# Reading an antibody interface with a TonB domain protein

An arginine on one of the target's helices stands out in this site, because both chains of the starting antibody meet it. The target is a TonB C-terminal domain-containing protein from Mucilaginibacter, and the binder is an antibody Fv.

Target sequence: MKRIIFIIALISLYSCAFAQKKDAGTKAQPKRELPAPFKGGIDTLFQFFKDNLTVSPQIIKAKATGLAMFKLTVDSKGMITSIVVYYADDYLLTQPAIDALRRTNGKWVIPSEVSSYDFIVQFSFNYKPDTSIRPAALKAILDYYQHHSPINATDQVPLNYATLLPTIIVNYE

Starting heavy and light chains: VH: QVQLQESGPGLVKPSQTLSLTCSFSGFSLSKGLEGVGWIRQPSGKGLEWLAHIYPYDYKYYNPSLKSRLTISKDTSKNQVSLKITSVTAADTAVYFCAHVILTKKGFRYWGQGTLVTVSS VL: DIQMTQSTSSLSASVGDRVTITCRASQSINQLVNWYQQKPGKAVKLLIYYASRLQSGVPSRFSGSGSGTDYTLTISSLQQEDFATYFCQQSFSYPWTFGQGTKLEIK

Predicted structure:
């Protein structure tokens, strides 16, 4: 029903790079964790979408709600080379999300050893004039991460490196 | 394969409403990320974006003309219409419609343009 | 509104020349710049999007570059068919705006 694409491919690629360097001990990536995917870190990413995503009149009129999920391909300079709509509960949700994604151009950070990288970016649009619903939306995101396995990409997903970003929550009234 | 063609009145008197139609083929406005925009060019001058429309009635207008502009679509006829009210000589221009793709952020295919002259 | 300025309205060049056309935005626009070619009697053609990405079917002698506020279109070896007017356009913020154009003429 709802899907989160875990970063098995990214972890596998770091594991593959680590495993490929087993002869030399890989030295591992300089970091024990994935590099921060956005200039200024994850909090800057969230603030960026808070400042740059405007819910459209069409969404407000329809009270459209649900997920919009994108595959964002980025080059070594942080530049967007592709935006693909992976899934959307309603096509209405795609427009403001794409507008905001386009504005992230040049702000992405990818691992230094690759020339291209995929991010899975998901937006959750919620019609909720009451702020008490926000904790439940956050809990649903955490439950989704905890209960979903990454999609097995070996037979249906490109072999590019990929990172699943935390869901961007868009509450509107 | 994508083709667009503008049609318009040629001559419009000041204070009247200018109506333009874009007929297109090779894509649809019923769903997806493809839309139609309108751009104009006064004689010997630069290009000015006017409006564009995507599926699900996503409409964007140039704020400098917003109160005078109305964009609409007829998805069954593959047509987009633009109306400009209360025209003046400043609205004399070649009017283009163009295919726009939201994720590519450009006007990929353009019509040939139609000249509209506002004159008494 | 973001103004796009093409400071040069006209350039003269010969076939085979390397030509650079510049465009300046009134604020940083994250490389969200398109370049277009306009010829009399022909449909306007998209050349470059995302400041540097070549549109399908456009010859490789065209290239784009830039960051922040300053952007360029380069034609590495000018051909007879490249004499046209070239426009930059930003798609960072509404309203989308165009430069005034640079007309490339035969010397």
């Amino acid at each position: 029903m709802k899907r989160i694409i875990f970063i098995i491919a990214l972890i596998s690629l770091y594991s593959c790079a680590f495993a490929q360097k087993k002869d030399a001990g890989t030295k591992a990536q300089p970091k024990r964790e994935l590099p921060a995917p956005f200039k200024g870190g994850i909090d800057t990413l969230f603030q960026f979408f808070k400042d740059n995503l405007t819910v459209s009149p069409q969404i407000i009129k329809a009270k459209a709600t649900g997920l919009a999920m994108f595959k964002l391909t980025v080059d070594s300079k942080g530049m967007i080379t592709s935006i693909v709509v992976y899934y959307a509960d309603d096509y209405l949700l795609t427009q403001p999300a794409i507008d905001a994604l386009r504005r992230t151009n040049g702000k992405w950070v990818i691992p230094s050893e690759v020339s291209s990288y995929d991010f899975i970016v998901q937006f959750s649009f919620n019609y909720k004039p009451d702020t008490s619903i926000r904790p439940a939306a956050l809990k649903a995101i955490l439950d989704y991460y905890q209960h979903h396995s990454p999609i097995n990409a070996t037979d249906q997903v490109p072999l590019n490196y990929a990172t699943l970003l935390p869901t961007i929550i868009v509450n509107y009234e | 394969q994508v083709q667009l063609q503008e049609s318009g009145p040629g001559l419009v008197k000041p204070s009247q409403t200018l109506s333009l139609t874009c007929s297109f083929s090779g894509f649809s406005l019923s769903k997806g990320l493809e839309g139609v925009g309108w751009i104009r060019q006064p004689s010997g001058k630069g290009l000015e974006w006017l409006a564009h429309i995507y599926p699900y009635d996503y409409k964007y207008y140039n704020p400098s003309l917003k109160s005078r502009l109305t964009i609409s679509k007829d998805t069954s006829k593959n047509q987009v219409s633009l109306k400009i009210t209360s025209v003046t000589a400043a609205d004399t221009a070649v009017y283009f419609c163009a295919h726009v793709i939201l994720t590519k952020k450009g006007f990929r295919y353009w019509g040939q343009g139609t000249l509209v002259t506002v004159s008494s | 509104d973001i103004q796009m300025t093409q400071s040069t309205s006209s350039l003269s060049a010969s076939v085979g020349d390397r030509v650079t056309i510049t465009c300046r935005a009134s604020q940083s626009i994250n490389q969200l710049v398109n370049w277009y070619q306009q010829k009399p009697g022909k449909a306007v053609k998209l050349l470059i999007y995302y400041a540097s990405r070549l549109q399908s079917g456009v010859p490789s002698r065209f290239s784009g570059s830039g960051s922040g506020t300053d952007y360029t279109l380069t034609i590495s070896s000018l051909q007879q068919e490249d004499f046209a007017t070239y426009f930059c356009q930003q798609s960072f913020s509404y309203p989308w705006t165009f430069g005034q154009g640079t007309k490339l003429e035969i010397k």

All structures and binding effects here are computed predictions, not experimental measurements. Numbering runs sequentially along each chain, without an antibody numbering scheme. Each step is compared with the parent sequence, meaning the best design so far.

## Step 1

What is the predicted binding consequence of heavy-chain D57→T with T103→L?

Decline, and a large one. In the parent, heavy-chain D57 makes a backbone hydrogen bond with target Q58, and heavy-chain T103 rests against target I83 and I98. The variant cannot be placed reliably, and neither replacement can be blamed alone.

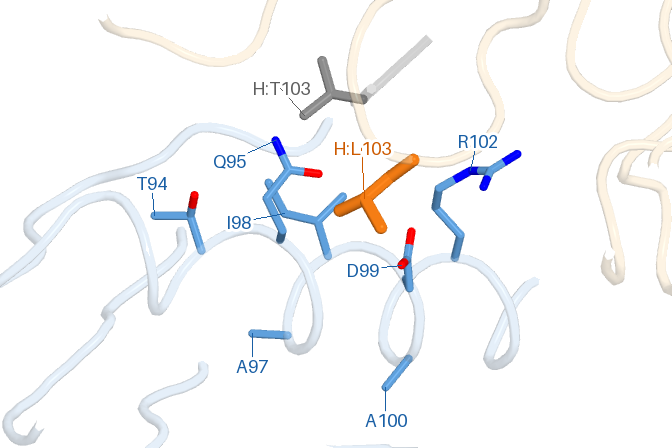
Heavy-chain T103→L is overlaid on the parent pose, with the old side chain gray, the new one orange, and target residues including I98 and R102 blue. The close-ups each come from a single predicted structure, whose polar contacts are dashed; the text follows the consensus of the predictions, so the two can differ.

## Step 2

How does predicted affinity change with light-chain N30→F?

It falls sharply. The asparagine hydrogen-bonds to the backbone of target R103 and has a backbone hydrogen bond with target N105. No dependable complex emerges with phenylalanine, perhaps because its bulky ring lacks the amide's hydrogen-bonding groups.

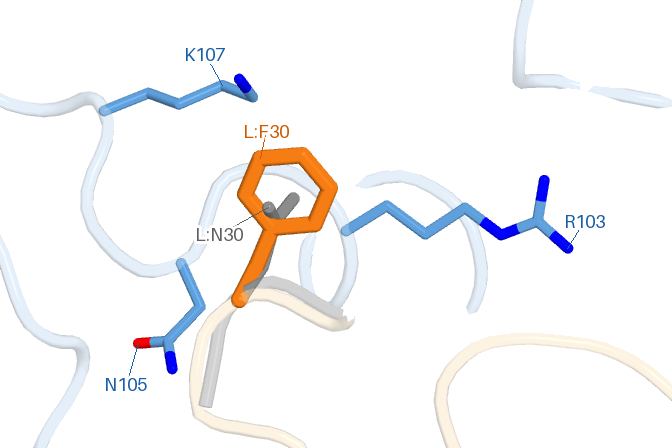
Light-chain N30→F is overlaid on the parent pose beside target R103, N105 and K107.

## Step 3

True or false: relative to the parent sequence, heavy-chain Y56→L with T103→A is predicted to favor binding?

False; the pair is predicted to disfavor it strongly. The tyrosine lies against target Y91 and L92, and the threonine against target I83 and I98. The variant's position is uncertain. Both new side chains are smaller and may lose hydrophobic contact, but their effects cannot be separated.

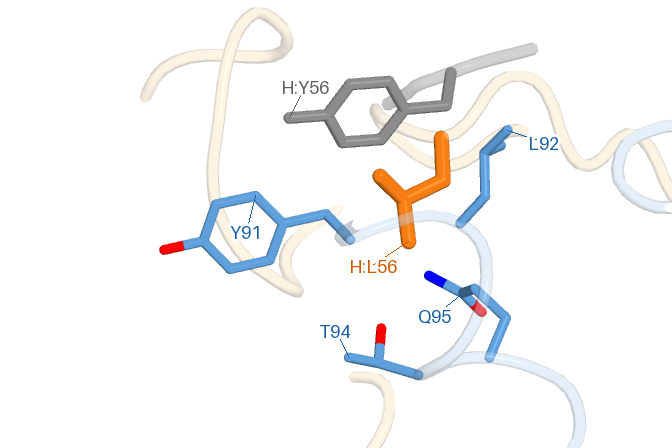
Heavy-chain Y56→L is overlaid on the parent pose near target Y91 and L92.

## Step 4

What happens to modelled affinity when light-chain F92→E is introduced?

Modelled affinity falls steeply. The phenylalanine lies against target R103 and shares a backbone hydrogen bond with it, whereas the glutamate variant has no convincing pose. An aromatic face may suit this arginine better than an opposite charge does.

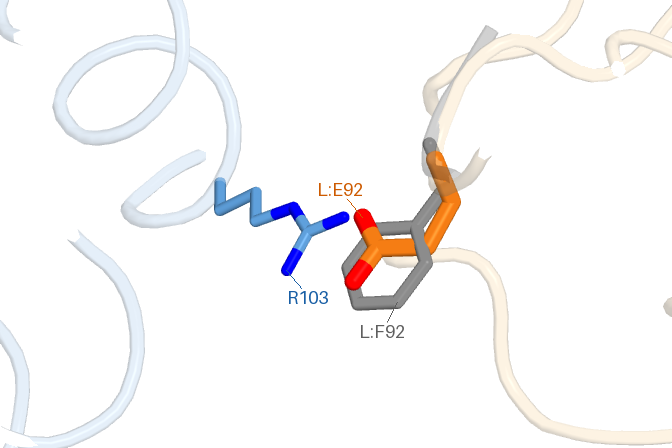
Light-chain F92→E is overlaid on the parent pose beside target R103.

## Step 5

Which word describes the expected effect of heavy-chain Y54→S on binding?

Decline, by a wide margin. The tyrosine only grazes target Q95, yet the serine variant cannot be positioned with confidence. Direct contacts do not explain this, though the ring might support the surrounding loops.

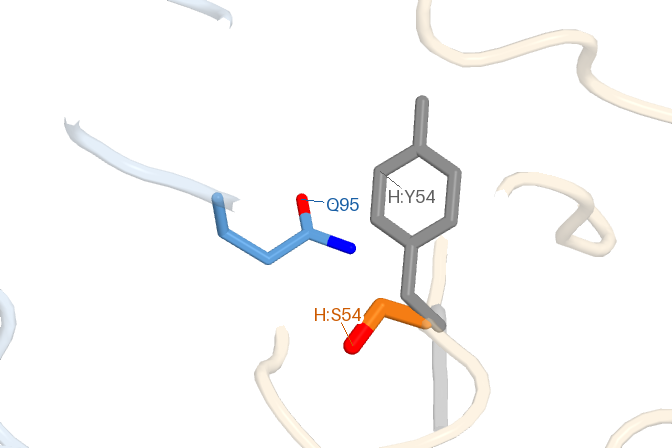
Heavy-chain Y54→S is overlaid on the parent pose near target Q95.

## Step 6

What change in predicted affinity results from light-chain N30→D?

Predicted affinity drops a long way. Asparagine's hydrogen bonds with target R103 and N105 give way to an uncertain pose. Aspartate is nearly the same size, but its side chain cannot donate a hydrogen bond. Phenylalanine cannot either, which suggests that this position needs a donor.

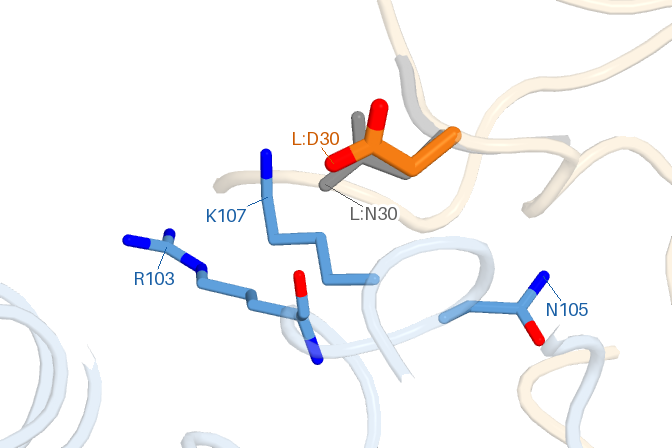
Light-chain N30→D is overlaid on the parent pose among target R103, N105 and K107.

## Step 7

True or false: heavy-chain L102→Y would be expected to bind better than the parent sequence?

False; it is expected to bind far worse. The leucine, in CDR-H3, nestles against Q95 and I98 on a target helix. The variant yields no trustworthy pose, possibly because tyrosine is too large or too polar for that spot.

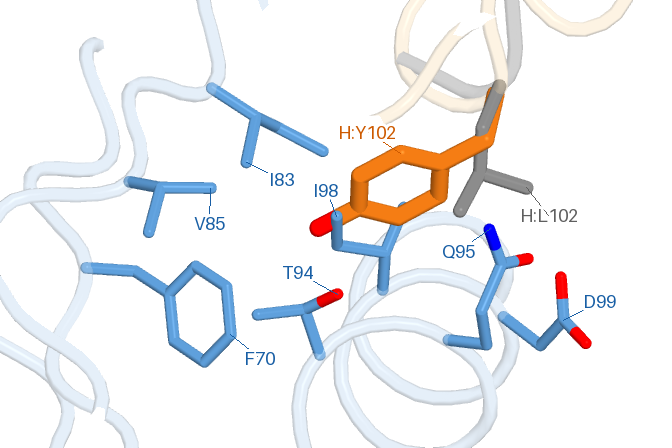
Heavy-chain L102→Y is overlaid on the parent pose near target V85, T94, Q95 and I98.

## Step 8

What happens to computed affinity with light-chain Q31→G?

Computed affinity rises. Glutamine touches target M79, while glycine only brushes target N105. Elsewhere, heavy-chain Y60 gains a hydrogen bond to target Q95. Glycine's flexibility may let CDR-L1 settle more comfortably, and the replacement is carried forward.

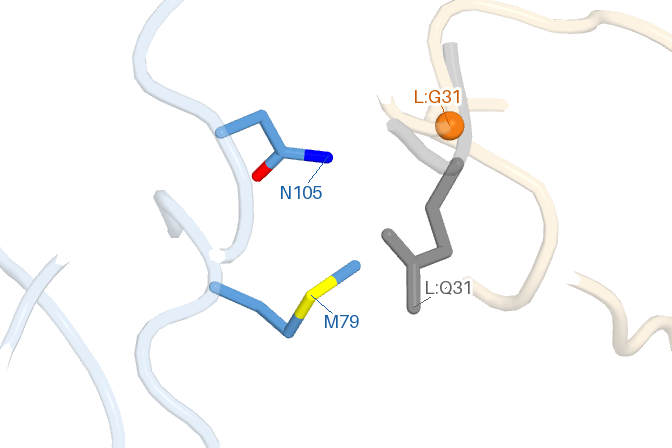
Light-chain Q31→G is shown with target M79 and N105.

## Step 9

What does heavy-chain L102→Q mean for predicted binding?

Decline, and a severe one. Leucine contacts target Q95 and I98, but the glutamine variant finds no reliable placement. Since glutamine is similar in size, the likely problem is a polar amide on a surface that prefers hydrocarbon.

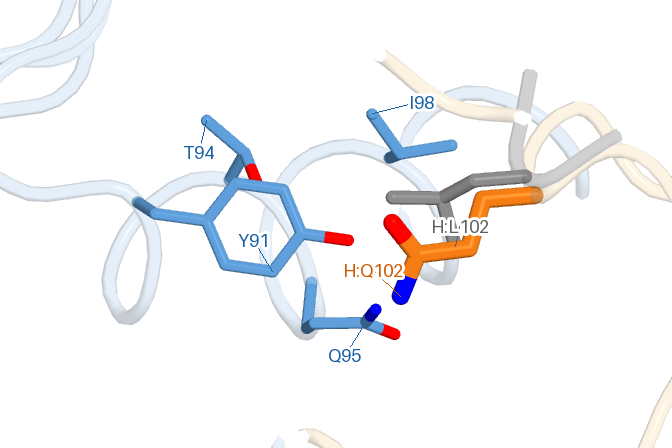
Heavy-chain L102→Q is overlaid on the parent pose beside target T94, Q95 and I98.

## Step 10

How does predicted affinity respond to heavy-chain Y58→Q with K105→S?

It rises. The tyrosine hydrogen-bonds to target S56 and lies against target Q58, Y91, L92 and Q95; glutamine keeps only the Y91 contact. The lysine sits against target R102, whereas serine has no steady partner.

Removing a positive charge beside an arginine plausibly relieves repulsion, although this step isolates neither replacement. Both join the parent sequence.

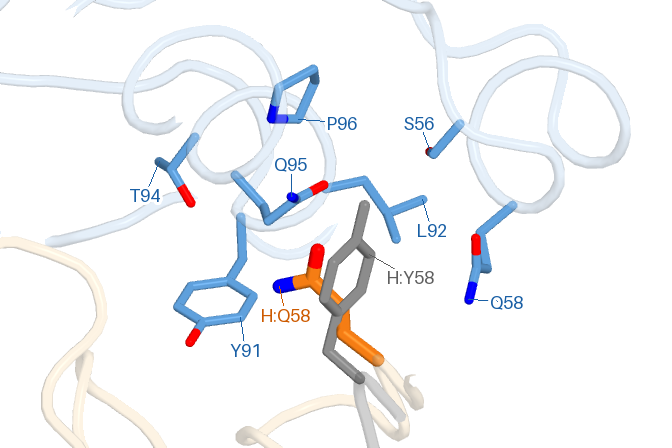
Heavy-chain Y58→Q is shown with target S56, Q58, Y91, L92 and Q95.

## Step 11

True or false: heavy-chain L102→W with T103→H is predicted to favor binding over the parent sequence?

False; predicted binding is much weaker. Both parent residues touch target I98, with leucine also reaching target Q95 and threonine target I83. The variant has no credible pose. Two rings may overcrowd this patch, but the share of each is unknown.

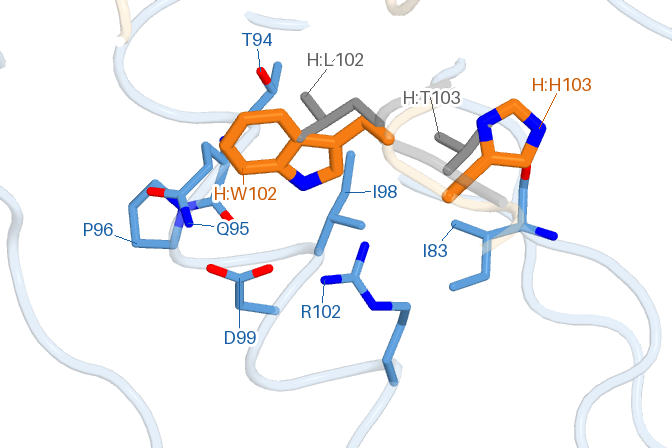
Heavy-chain L102→W and T103→H are overlaid on the parent pose near target I83, Q95 and I98.

## Step 12

What happens to modelled affinity when heavy-chain Y60→N enters the binder?

Modelled affinity rises. Asparagine keeps the hydrogen bond to target Q95 while giving up tyrosine's packing against it, and light-chain Y94 gains a hydrogen bond to target D99. The shorter side chain may let the helix sit better across both chains. This replacement is kept.

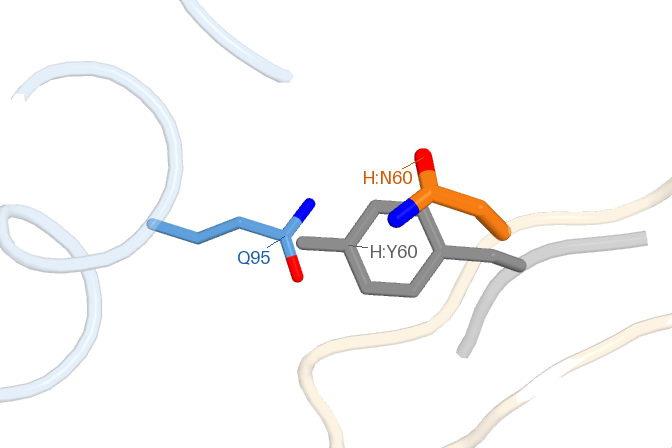
Heavy-chain Y60→N is shown beside target Q95.

## Step 13

What verdict sums up the predicted binding effect of light-chain F92→D?

Decline. Aspartate retains the packing and backbone hydrogen bond with target R103 and adds a salt bridge to it. Light-chain N30 also gains contact with target R103 and a hydrogen bond to target K107.

These gains do not explain the loss. As with glutamate in step 4, an exposed charge pair may fail to repay the cost of shedding water and losing the ring.

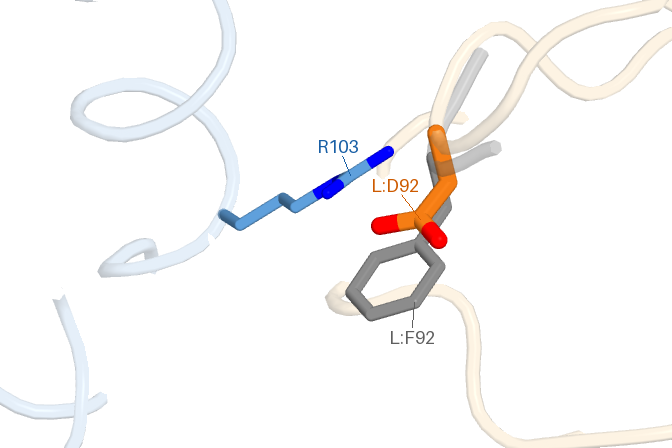
Light-chain F92→D is shown beside target R103.

## Step 14

What change in predicted affinity follows light-chain L32→D?

It falls greatly. Leucine presses against target R102 and R103, while aspartate hardly reaches R102. A new backbone hydrogen bond between heavy-chain K104 and target R102 does not compensate. The long arginine side chains appear to serve here as packing surfaces.

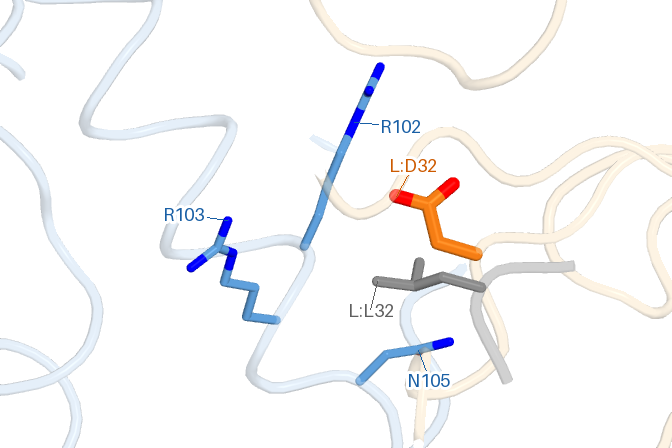
Light-chain L32→D is shown with target R102, R103 and N105.

## Step 15

True or false: relative to the parent sequence, heavy-chain Q58→Y with light-chain Y94→S is expected to favor binding?

False; expected binding is about the same, and the parent stays. The restored tyrosine touches target L92 and Q95, as the glutamine now does, and adds target Q58. Serine loses the hydrogen bond to target D99, and heavy-chain N60 loses its bond to target Q95. Gains and losses may cancel, or each may be small.

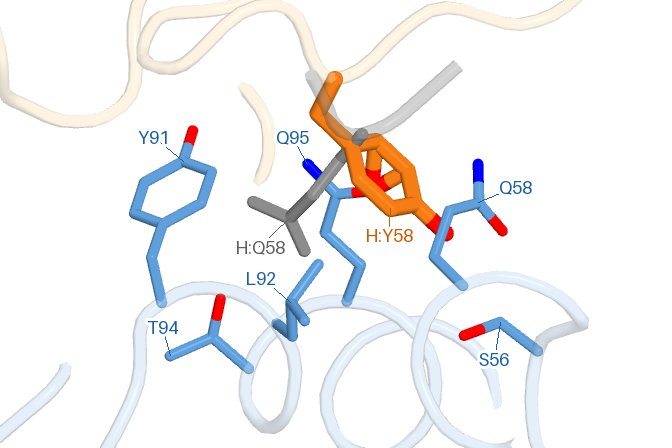
Heavy-chain Q58→Y is shown with target Q58, L92 and Q95.

## The resulting design

The best design carries light-chain Q31→G and heavy-chain Y58→Q, Y60→N and K105→S. It is predicted to bind far better than the start, with a confidently modelled interface.

Final heavy and light chains: VH: QVQLQESGPGLVKPSQTLSLTCSFSGFSLSKGLEGVGWIRQPSGKGLEWLAHIYPYDQKNYNPSLKSRLTISKDTSKNQVSLKITSVTAADTAVYFCAHVILTKSGFRYWGQGTLVTVSS VL: DIQMTQSTSSLSASVGDRVTITCRASQSINGLVNWYQQKPGKAVKLLIYYASRLQSGVPSRFSGSGSGTDYTLTISSLQQEDFATYFCQQSFSYPWTFGQGTKLEIK

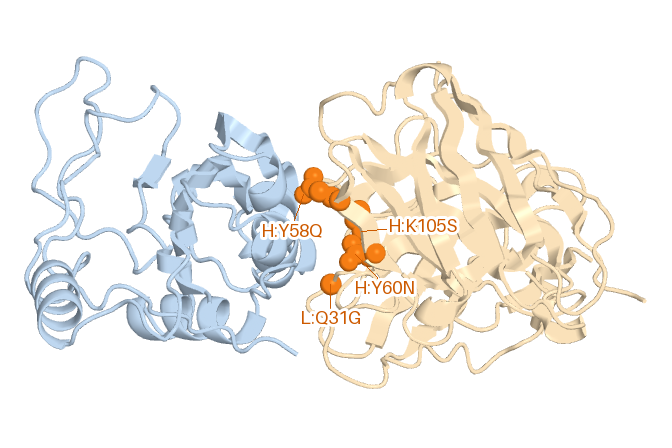
The whole final complex shows the target in pale blue and the binder in pale orange, with side chains that differ from the start as orange spheres.

## What this target wants

Around target R102 and R103, the predictions favor nonpolar packing from light-chain L32 and aromatic F92. They also favor the amide of light-chain N30, which bonds to the target backbone, with a flexible glycine next to it. Acidic replacements fare worse at light-chain 30, 32 and 92, despite the nearby positive charge.

Around target I98, the predictions favor a medium aliphatic side chain at heavy-chain 102, avoiding rings and polar amides. They support keeping heavy-chain Y54 and, on the evidence of paired replacements only, heavy-chain Y56, D57 and T103.

Facing target Q95, they favor a compact hydrogen-bonding residue at heavy-chain 60. More tentatively, they accept glutamine or tyrosine at heavy-chain 58 and prefer a small neutral residue at heavy-chain 105, which keeps a like charge away from target R102.